The nanobody covered a mostly loop-built surface of a SixA phosphatase family protein from Flavobacterium, where basic and polar side chains lay alongside tyrosine, leucine and proline. All structures and changes in binding described here were predicted by computation, and none was measured.

Target sequence: MKINMFVILTIVLFGCSSSDEPKPVKTVIYLIRHAEKADSSANPNLSAAGLQRANNWAIILQDVTFSSFYSTNYNRTLQTIEPTANSNDKEVELYNPANFSLEDVIAAHSGTNVMIVGHSNTIPQLINTYLGSNIYPEMAETEFGNLYKITIVDGVVSHEMTVHN

Starting nanobody: QVQLQESGGGLVQAGGSLRLSCAASGSLSDYSLTGWYRQAPGKEREFVAAIDIIGETSYADSVKGRFTISRDNAKNTVYLQMNSLKPEDTAVYYCAVDSMLVPNLYYWGQGTQVTVSS

The predicted pose of the binder on its target:
């Protein structure tokens, strides 16, 4: 007497819901003042201490891959950004502080890291204009170690300043 | 392209004063340096004074303490106040600006004659 057991196999189709949530877009802007000047001439070079600081910035930022580098047209600012730009095999773009905004930089370089070198007054002003409030004061004459970091993740802005001497 | 027009030159006795003006046809905020240079007969053009975008000034050693550079951004004008003038200050004085966005691009005025008699 053969008993035929019918096994009803219920196939449960699990639809793989692929996550359509896009990967977060992270943009980071690094801003510094030029390093120490050699003298009070019209367009001074960096001092020996300034050249060492410029090289130290490249070490501090060695784990950051930059897409773009911006500097004003002075020896002191160009020589400050040069070690970091060279380690990334990138040319430096010149900018005019009077016609330069972080909003435009962030829009042009979305999803990347950007380095900007400027001056004791222009760097805080550039950041404060973007933030919409006076968060960062002008740097004192002897302040050369401030690293400003503006982070944007899907339009959410955070900012910090750290001192590197 | 900016045009620079110097004025205020002339003949002055030693120990006297002159004020040079340089009117720019455009905004001085577009330039990294604005300055004065001079050329005496038979000599190379030499630096006199400059002012940068943050208002820092620099001077040739020969003029320190006697000459003062200043800038009026509202008038797009740079000035050179020259005091305690010496016969050695006799030269054509040129206004110049250095481009903010193009490396090694300078614009020059036509020059104004300063003559200091002894």
């Amino acid at each position: 007497m053969k008993i035929n057991m019918f096994v009803i196999l219920t196939i449960v189709l699990f639809g793989c819901s692929s996550s359509d949530e896009p990967k977060p877009v992270k943009t980071v802007i690094y801003l510094i003042r030029h390093a120490e000047k050699a003298d009070s001439s019209a367009n001074p070079n960096l001092s020996a201490a300034g050249l060492q600081r410029a090289n130290n910035w490249a070490i501090i930022l060695q784990d950051v891959t930059f897409s773009s580098f911006y500097s004003t047209n002075y020896n002191r600012t160009l020589q400050t950004i040069e070690p970091t730009a060279n380690s990334n095999d990138k040319e430096v773009e010149l900018y005019n502080p009077a016609n330069f905004s972080l909003e435009d930089v962030i829009a042009a370089h979305s999803g990347t890291n950007v380095m900007i070198v400027g001056h004791s007054n222009t760097i805080p002003q550039l950041i404060n204009t973007y933030l919409g409030s006076n968060i960062y004061p002008e740097m004192a004459e002897t302040e050369f170690g401030n690293l400003y970091k503006i982070t944007i993740v899907d339009g959410v802005v955070s900012h910090e300043m750290t001192v590197h001497n | 392209q900016v045009q620079l027009q110097e004025s205020g030159g002339g003949l002055v006795q030693a120990g006297g004063s002159l004020r040079l003006s340089c009117a720019a046809s455009g905004s001085l905020s577009d330039y990294s340096l604005t300055g004065w240079y001079r050329q005496a007969p038979g000599k190379e053009r030499e630096f006199v004074a400059a002012i940068d975008i943050i208002g820092e000034t620099s001077y040739a050693d020969s003029v320190k303490g006697r000459f003062t550079i200043s800038r009026d951004n509202a008038k797009n004008t740079v000035y050179l106040q020259m005091n305690s003038l010496k016969p050695e200050d006799t030269a054509v004085y040129y206004c110049a600006v250095d481009s903010m966005l193009v490396p090694n691009l300078y614009y020059w005025g036509q020059g104004t004659q300063v003559t200091v008699s002894s």

Numbering is sequential along each chain and follows no antibody scheme. Mutated positions always belong to the nanobody, and each step began from the best design so far, called the parent.

## Step 1

The mutations were S to G at position 29 in CDR1, and I to M at position 54 and E to L at position 56 in CDR2. The S29 backbone had hydrogen-bonded to target N96, I54 had rested against target H119 and N121, and E56 had formed a salt bridge with target K37. The variant came out far behind in the prediction, with no reliable binding pose. Losing the charge pair may have contributed, but no mutation was isolated.

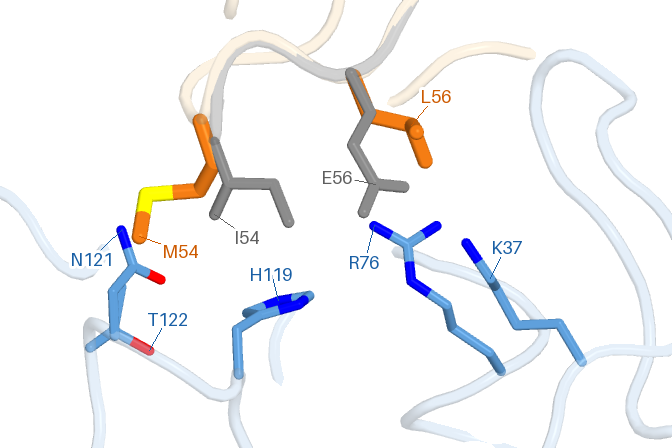
E56L and I54M, overlaid on the parent's pose near target K37, H119 and N121, with old side chains gray, new ones orange and target residues blue. The close-ups each come from a single predicted structure, whose polar contacts are dashed; some don't hold up in repeat predictions, and the text doesn't count them.

## Step 2

A single mutation, I to E at position 54, replaced the hydrophobic side chain lying against target H119 and N121. It came out ahead in the prediction and became the parent. E54 formed salt bridges with target R33 and R76 and hydrogen bonds with H34, H119 and S120, including the S120 backbone. Nanobody I53 gained contacts with target H119, N121 and T122, although CDR1 lost contacts with Y74 and A42. The carboxylate probably supplied the charge and hydrogen-bond acceptors that isoleucine could not offer this basic pocket.

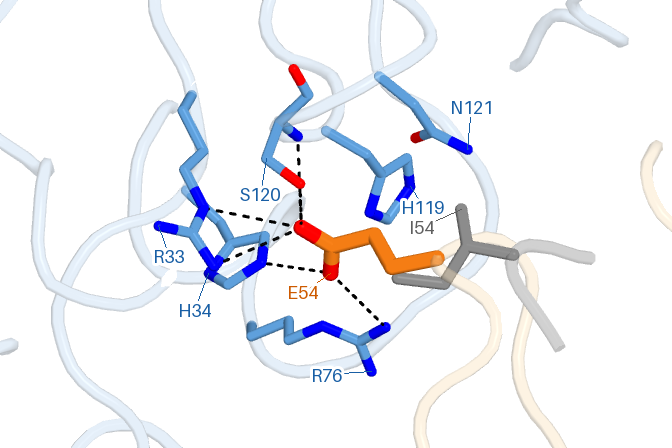
I54E among target R33, H34, R76, H119 and S120.

## Step 3

This step combined D to A at position 30, D to M at position 52 and, in CDR3, L to F at position 101. D30 had hydrogen-bonded to target N96, D52 had paired with target R76, and L101 had leaned on target Y95. The prediction put the variant far behind and could not place it confidently. Removing two interacting carboxylates was a plausible cause, as was the bulkier ring.

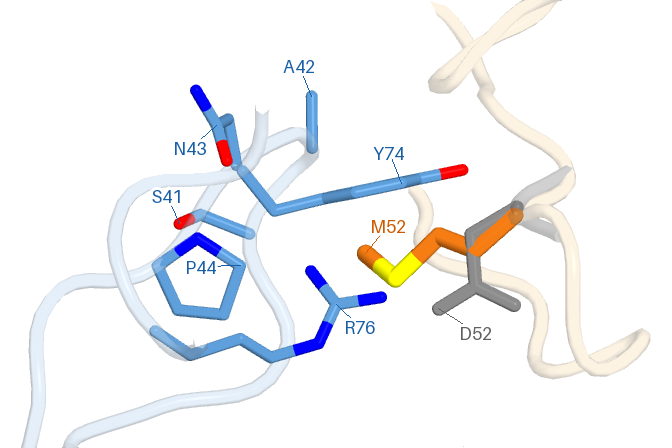
D52M near target A42, Y74 and R76.

## Step 4

A to L at position 50 and S to K at position 58, both in CDR2, accompanied L to I at position 101. The old residues had touched target A42, S41 and Y95, respectively. The variant fell far behind, and no dependable pose emerged. Two larger side chains may have crowded the target loop carrying S41 and A42, although the isoleucine could have shared the blame.

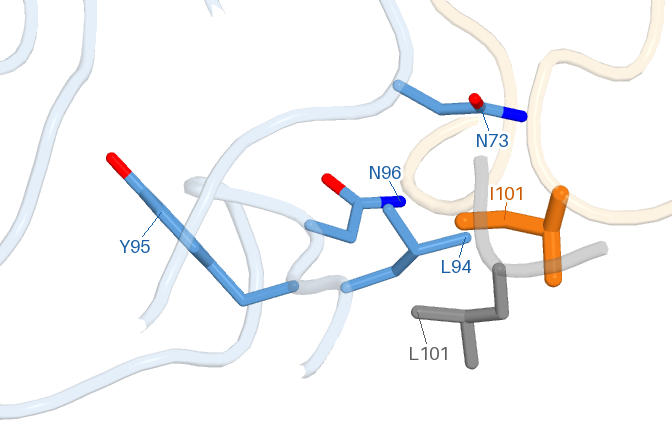
L101I near target L94, Y95 and N96.

## Step 5

The mutations were E to A at position 54, S to D at position 99 and M to L at position 100. E54 had occupied the basic pocket, while in CDR3 the S99 backbone had bonded to target N73 and M100 had touched target N96. This design finished far behind in the prediction. Both CDR3 contacts survived, but A54 lost the salt bridges and side-chain hydrogen bonds, which seemed the likeliest cause.

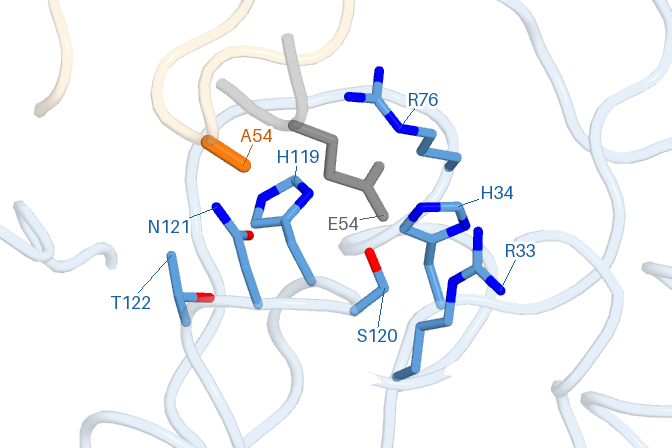
E54A among target R33, H34, R76 and H119.

## Step 6

M to I at position 100 altered a side chain resting on target N96. The variant came out behind the parent. I100 still touched N96, so the contacts did not explain the result; a β-branched residue may have fitted less easily than flexible methionine.

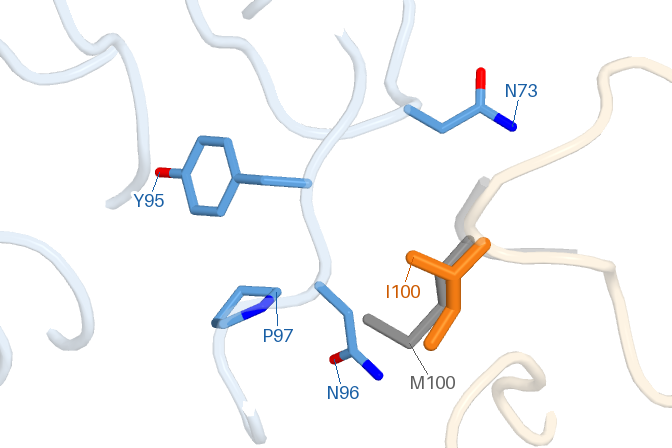
M100I near target N73, N96 and P97.

## Step 7

L to R at position 101 replaced the leucine against target Y95. The prediction left this variant far behind. R101 only grazed target L94, and the Y95 contact was gone, suggesting that a long, charged side chain suited this hydrophobic patch poorly.

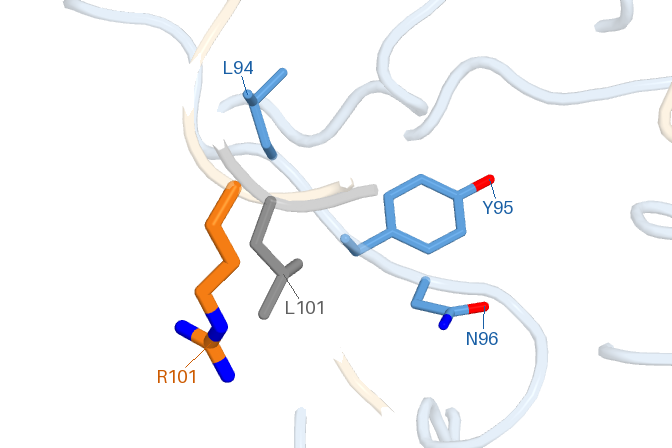
L101R beside target L94, Y95 and N96.

## Step 8

L to N at position 33 in CDR1 joined S to D at position 99 and V to S at position 102. L33 had lacked a steady contact, the S99 backbone had bonded to target N73, and V102 had brushed target N73 and L94. The combination came out ahead and was carried forward. N33 hydrogen-bonded to the backbone of target A42, and nanobody S32 and D52 regained contact with target Y74. Contacts at positions 99 and 102 were unchanged. The new polar bond may have steadied CDR1, but the gain could be assigned only to the three mutations together.

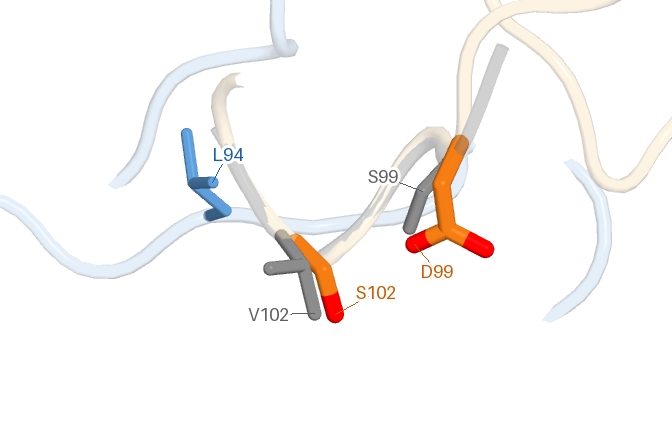
V102S and S99D, shown with target L94.

## Step 9

The mutations were D to S at position 30, I to N at position 53 and E to Q at position 54. D30 had bonded to target N96, I53 had nestled among target Y74, P97, H119 and T122, and E54 had bridged both pocket arginines. The variant trailed far behind in the prediction and had no trustworthy pose. Losing hydrophobic bulk and negative charge together probably undermined CDR2.

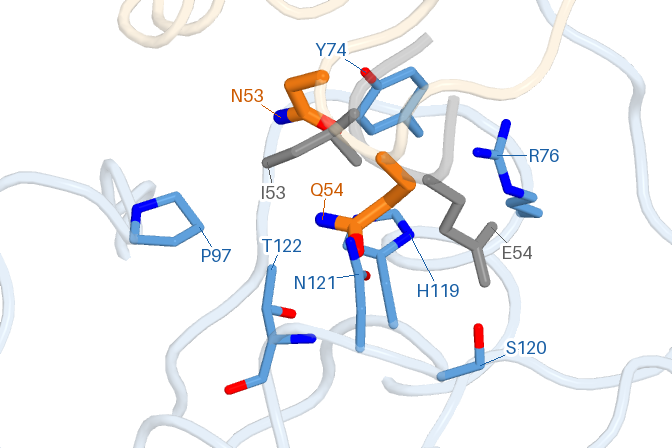
E54Q and I53N, overlaid on the parent's pose near target Y74, R76, P97 and H119.

## Step 10

This step made N to T at position 33, E to V at position 54 and M to F at position 100. The old residues had engaged the target's A42 backbone, its basic pocket, and N96 and P97, respectively. The design came out far behind. T33 lost the A42 bond, and V54 lay against target H119 and T122 without salt bridges. F100 added contacts with target N73, which apparently could not offset the polar losses.

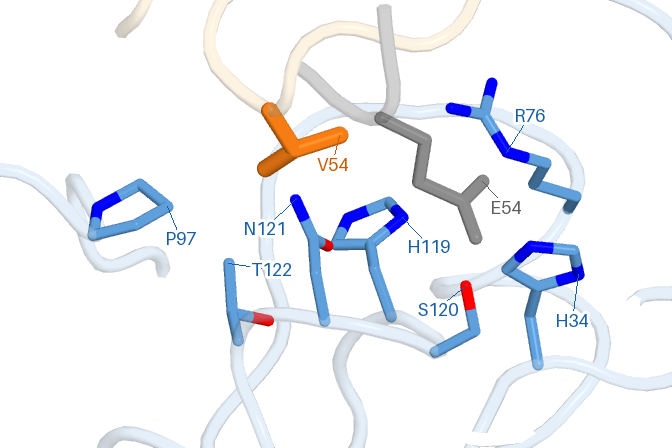
E54V among target H34, R76, H119 and T122.

## Step 11

D to N at position 30 removed the charge from a hydrogen-bond partner of target N96. The variant came out about level in the prediction, and the parent was retained. N30 bonded to target N96 and N99, suggesting that the charge was dispensable and the extra bond worth little.

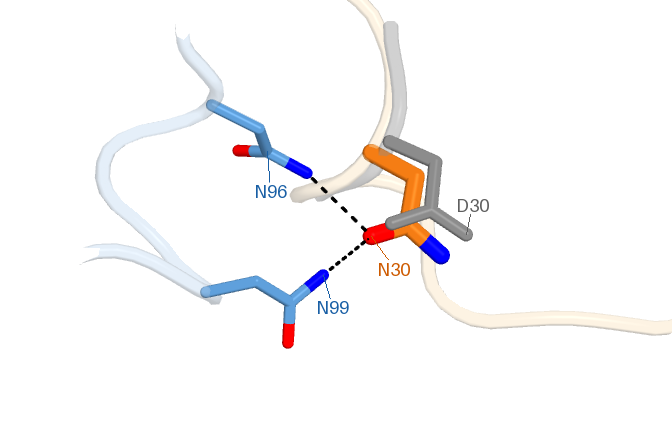
D30N beside target N96 and N99.

## Step 12

S to E at position 29 came with M to S at position 100 and P to F at position 103. S29 had skimmed target N96 and A98, M100 had covered target N96 and P97, and P103 had touched target L94. The prediction placed the variant far behind. E29 remained peripheral and F103 kept the L94 contact, but S100 scarcely reached the target, and bonds to target A42 and N73 disappeared. Lost packing at position 100 or an altered CDR3 shape may have been responsible.

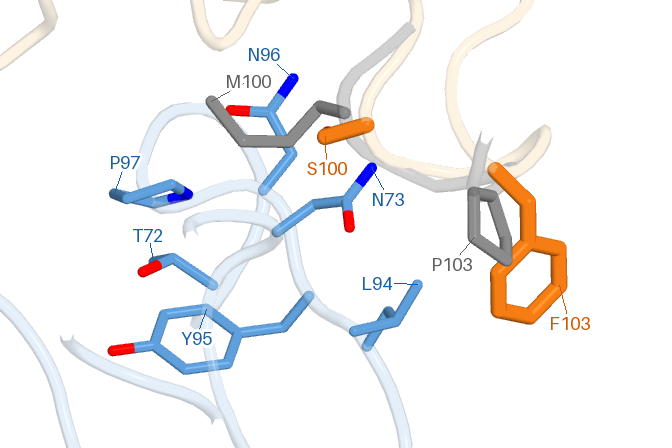
M100S and P103F near target N73, L94, N96 and P97.

## Step 13

The mutations were D to N at position 30, D to E at position 52 and L to I at position 101. On the target, D30 had contacted N96, D52 had met Y74 and R76, and L101 had spanned L94 to N96. Conservative as they were, these mutations came out far behind. The pose shifted: E52 kept the R76 salt bridge but touched A42 instead of Y74, and N30 and I101 lost N96. Since the mutation at position 30 had been neutral alone, the longer acid or the β-branched isoleucine seemed more likely at fault.

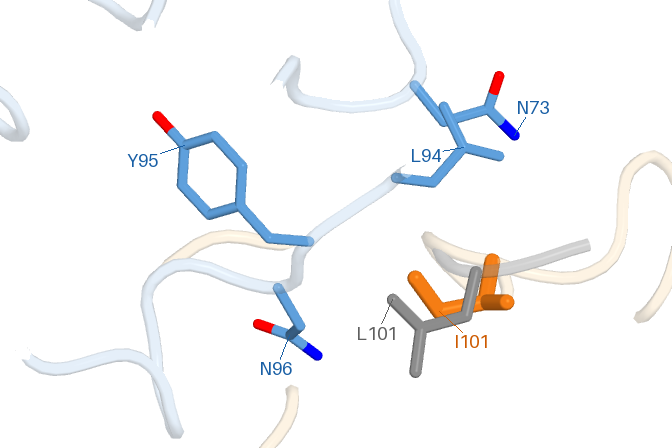
L101I with target N73, L94, Y95 and N96.

## Step 14

Within CDR3, D to S at position 99 restored the starting residue, alongside S to T at position 102 and P to V at position 103. The D99 backbone had bonded to target N73, S102 had grazed target N73 and L94, and P103 had rested on L94. The variant moved ahead in the prediction and became the parent. S99 kept its bond and T102 added a backbone hydrogen bond to N73, while V103 made only glancing contact. Replacing proline may have let the loop settle differently, though no mutation was tested alone.

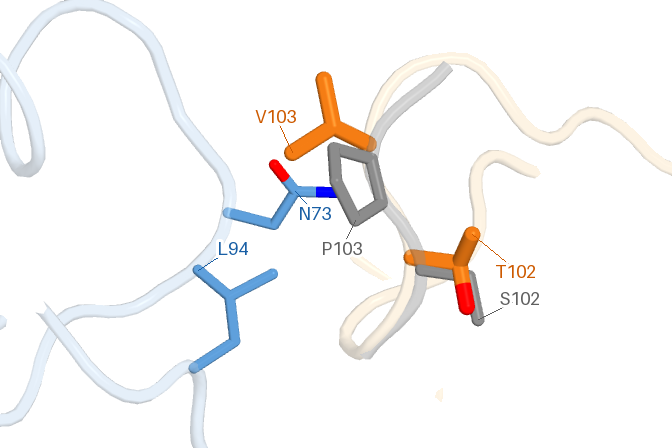
P103V and S102T beside target N73 and L94.

## Step 15

S to R at position 29 was combined with E to K at position 54 and S to N at position 58. S29 had brushed target N96 and A98, E54 had filled the basic pocket, and S58 had touched target S41. The variant ended far behind, without a credible pose. Repulsion between lysine and target R33 and R76 was a likely contributor.

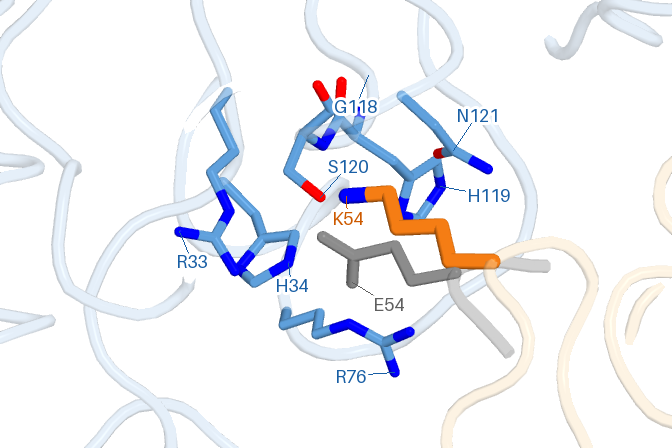
E54K, overlaid on the parent's pose among target R33, H34, R76 and H119.

## What the predictions favored

The best design arose in step 14 and came out far ahead of the start in the prediction. It carried L to N at position 33, I to E at position 54, V to T at position 102 and P to V at position 103.

Final nanobody: QVQLQESGGGLVQAGGSLRLSCAASGSLSDYSNTGWYRQAPGKEREFVAAIDIEGETSYADSVKGRFTISRDNAKNTVYLQMNSLKPEDTAVYYCAVDSMLTVNLYYWGQGTQVTVSS

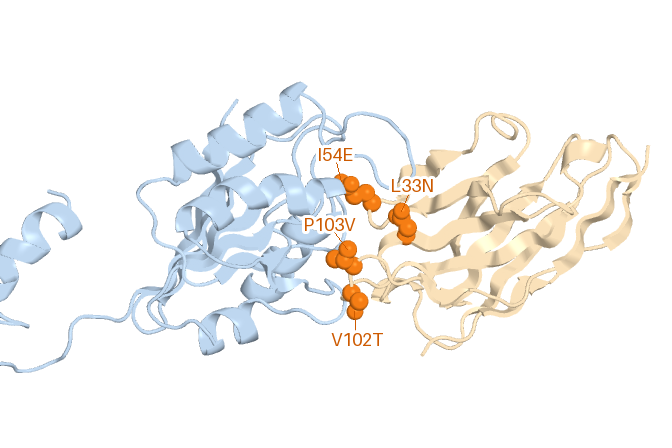
The final complex, with the target pale blue, the nanobody pale orange and side chains that differ from the start as orange spheres.

The predictions most clearly favored glutamate at position 54, facing target R33, R76, H34 and S120. Every variant that replaced it fell far behind, although each carried other mutations. Beside it, the best design kept hydrophobic I53 against target Y74 and P97, and the short acid D52 against R76.

In CDR3, the predictions preferred methionine to isoleucine at position 100 and leucine to arginine at position 101, covering target L94 to P97 with nonpolar side chains. The backbone at positions 99 and 102 bonded to target N73. In CDR1, position 30 accepted either D or N as a partner for target N96, and N33 reached the target A42 backbone. Nanobody N33, T102 and V103 were favored only within combinations.

The predictions argued against a neutral or positive residue at position 54 and, also on evidence from combined mutations, against a polar residue at 53, a longer one at 52, a small one at 100 and added bulk at 50 and 58.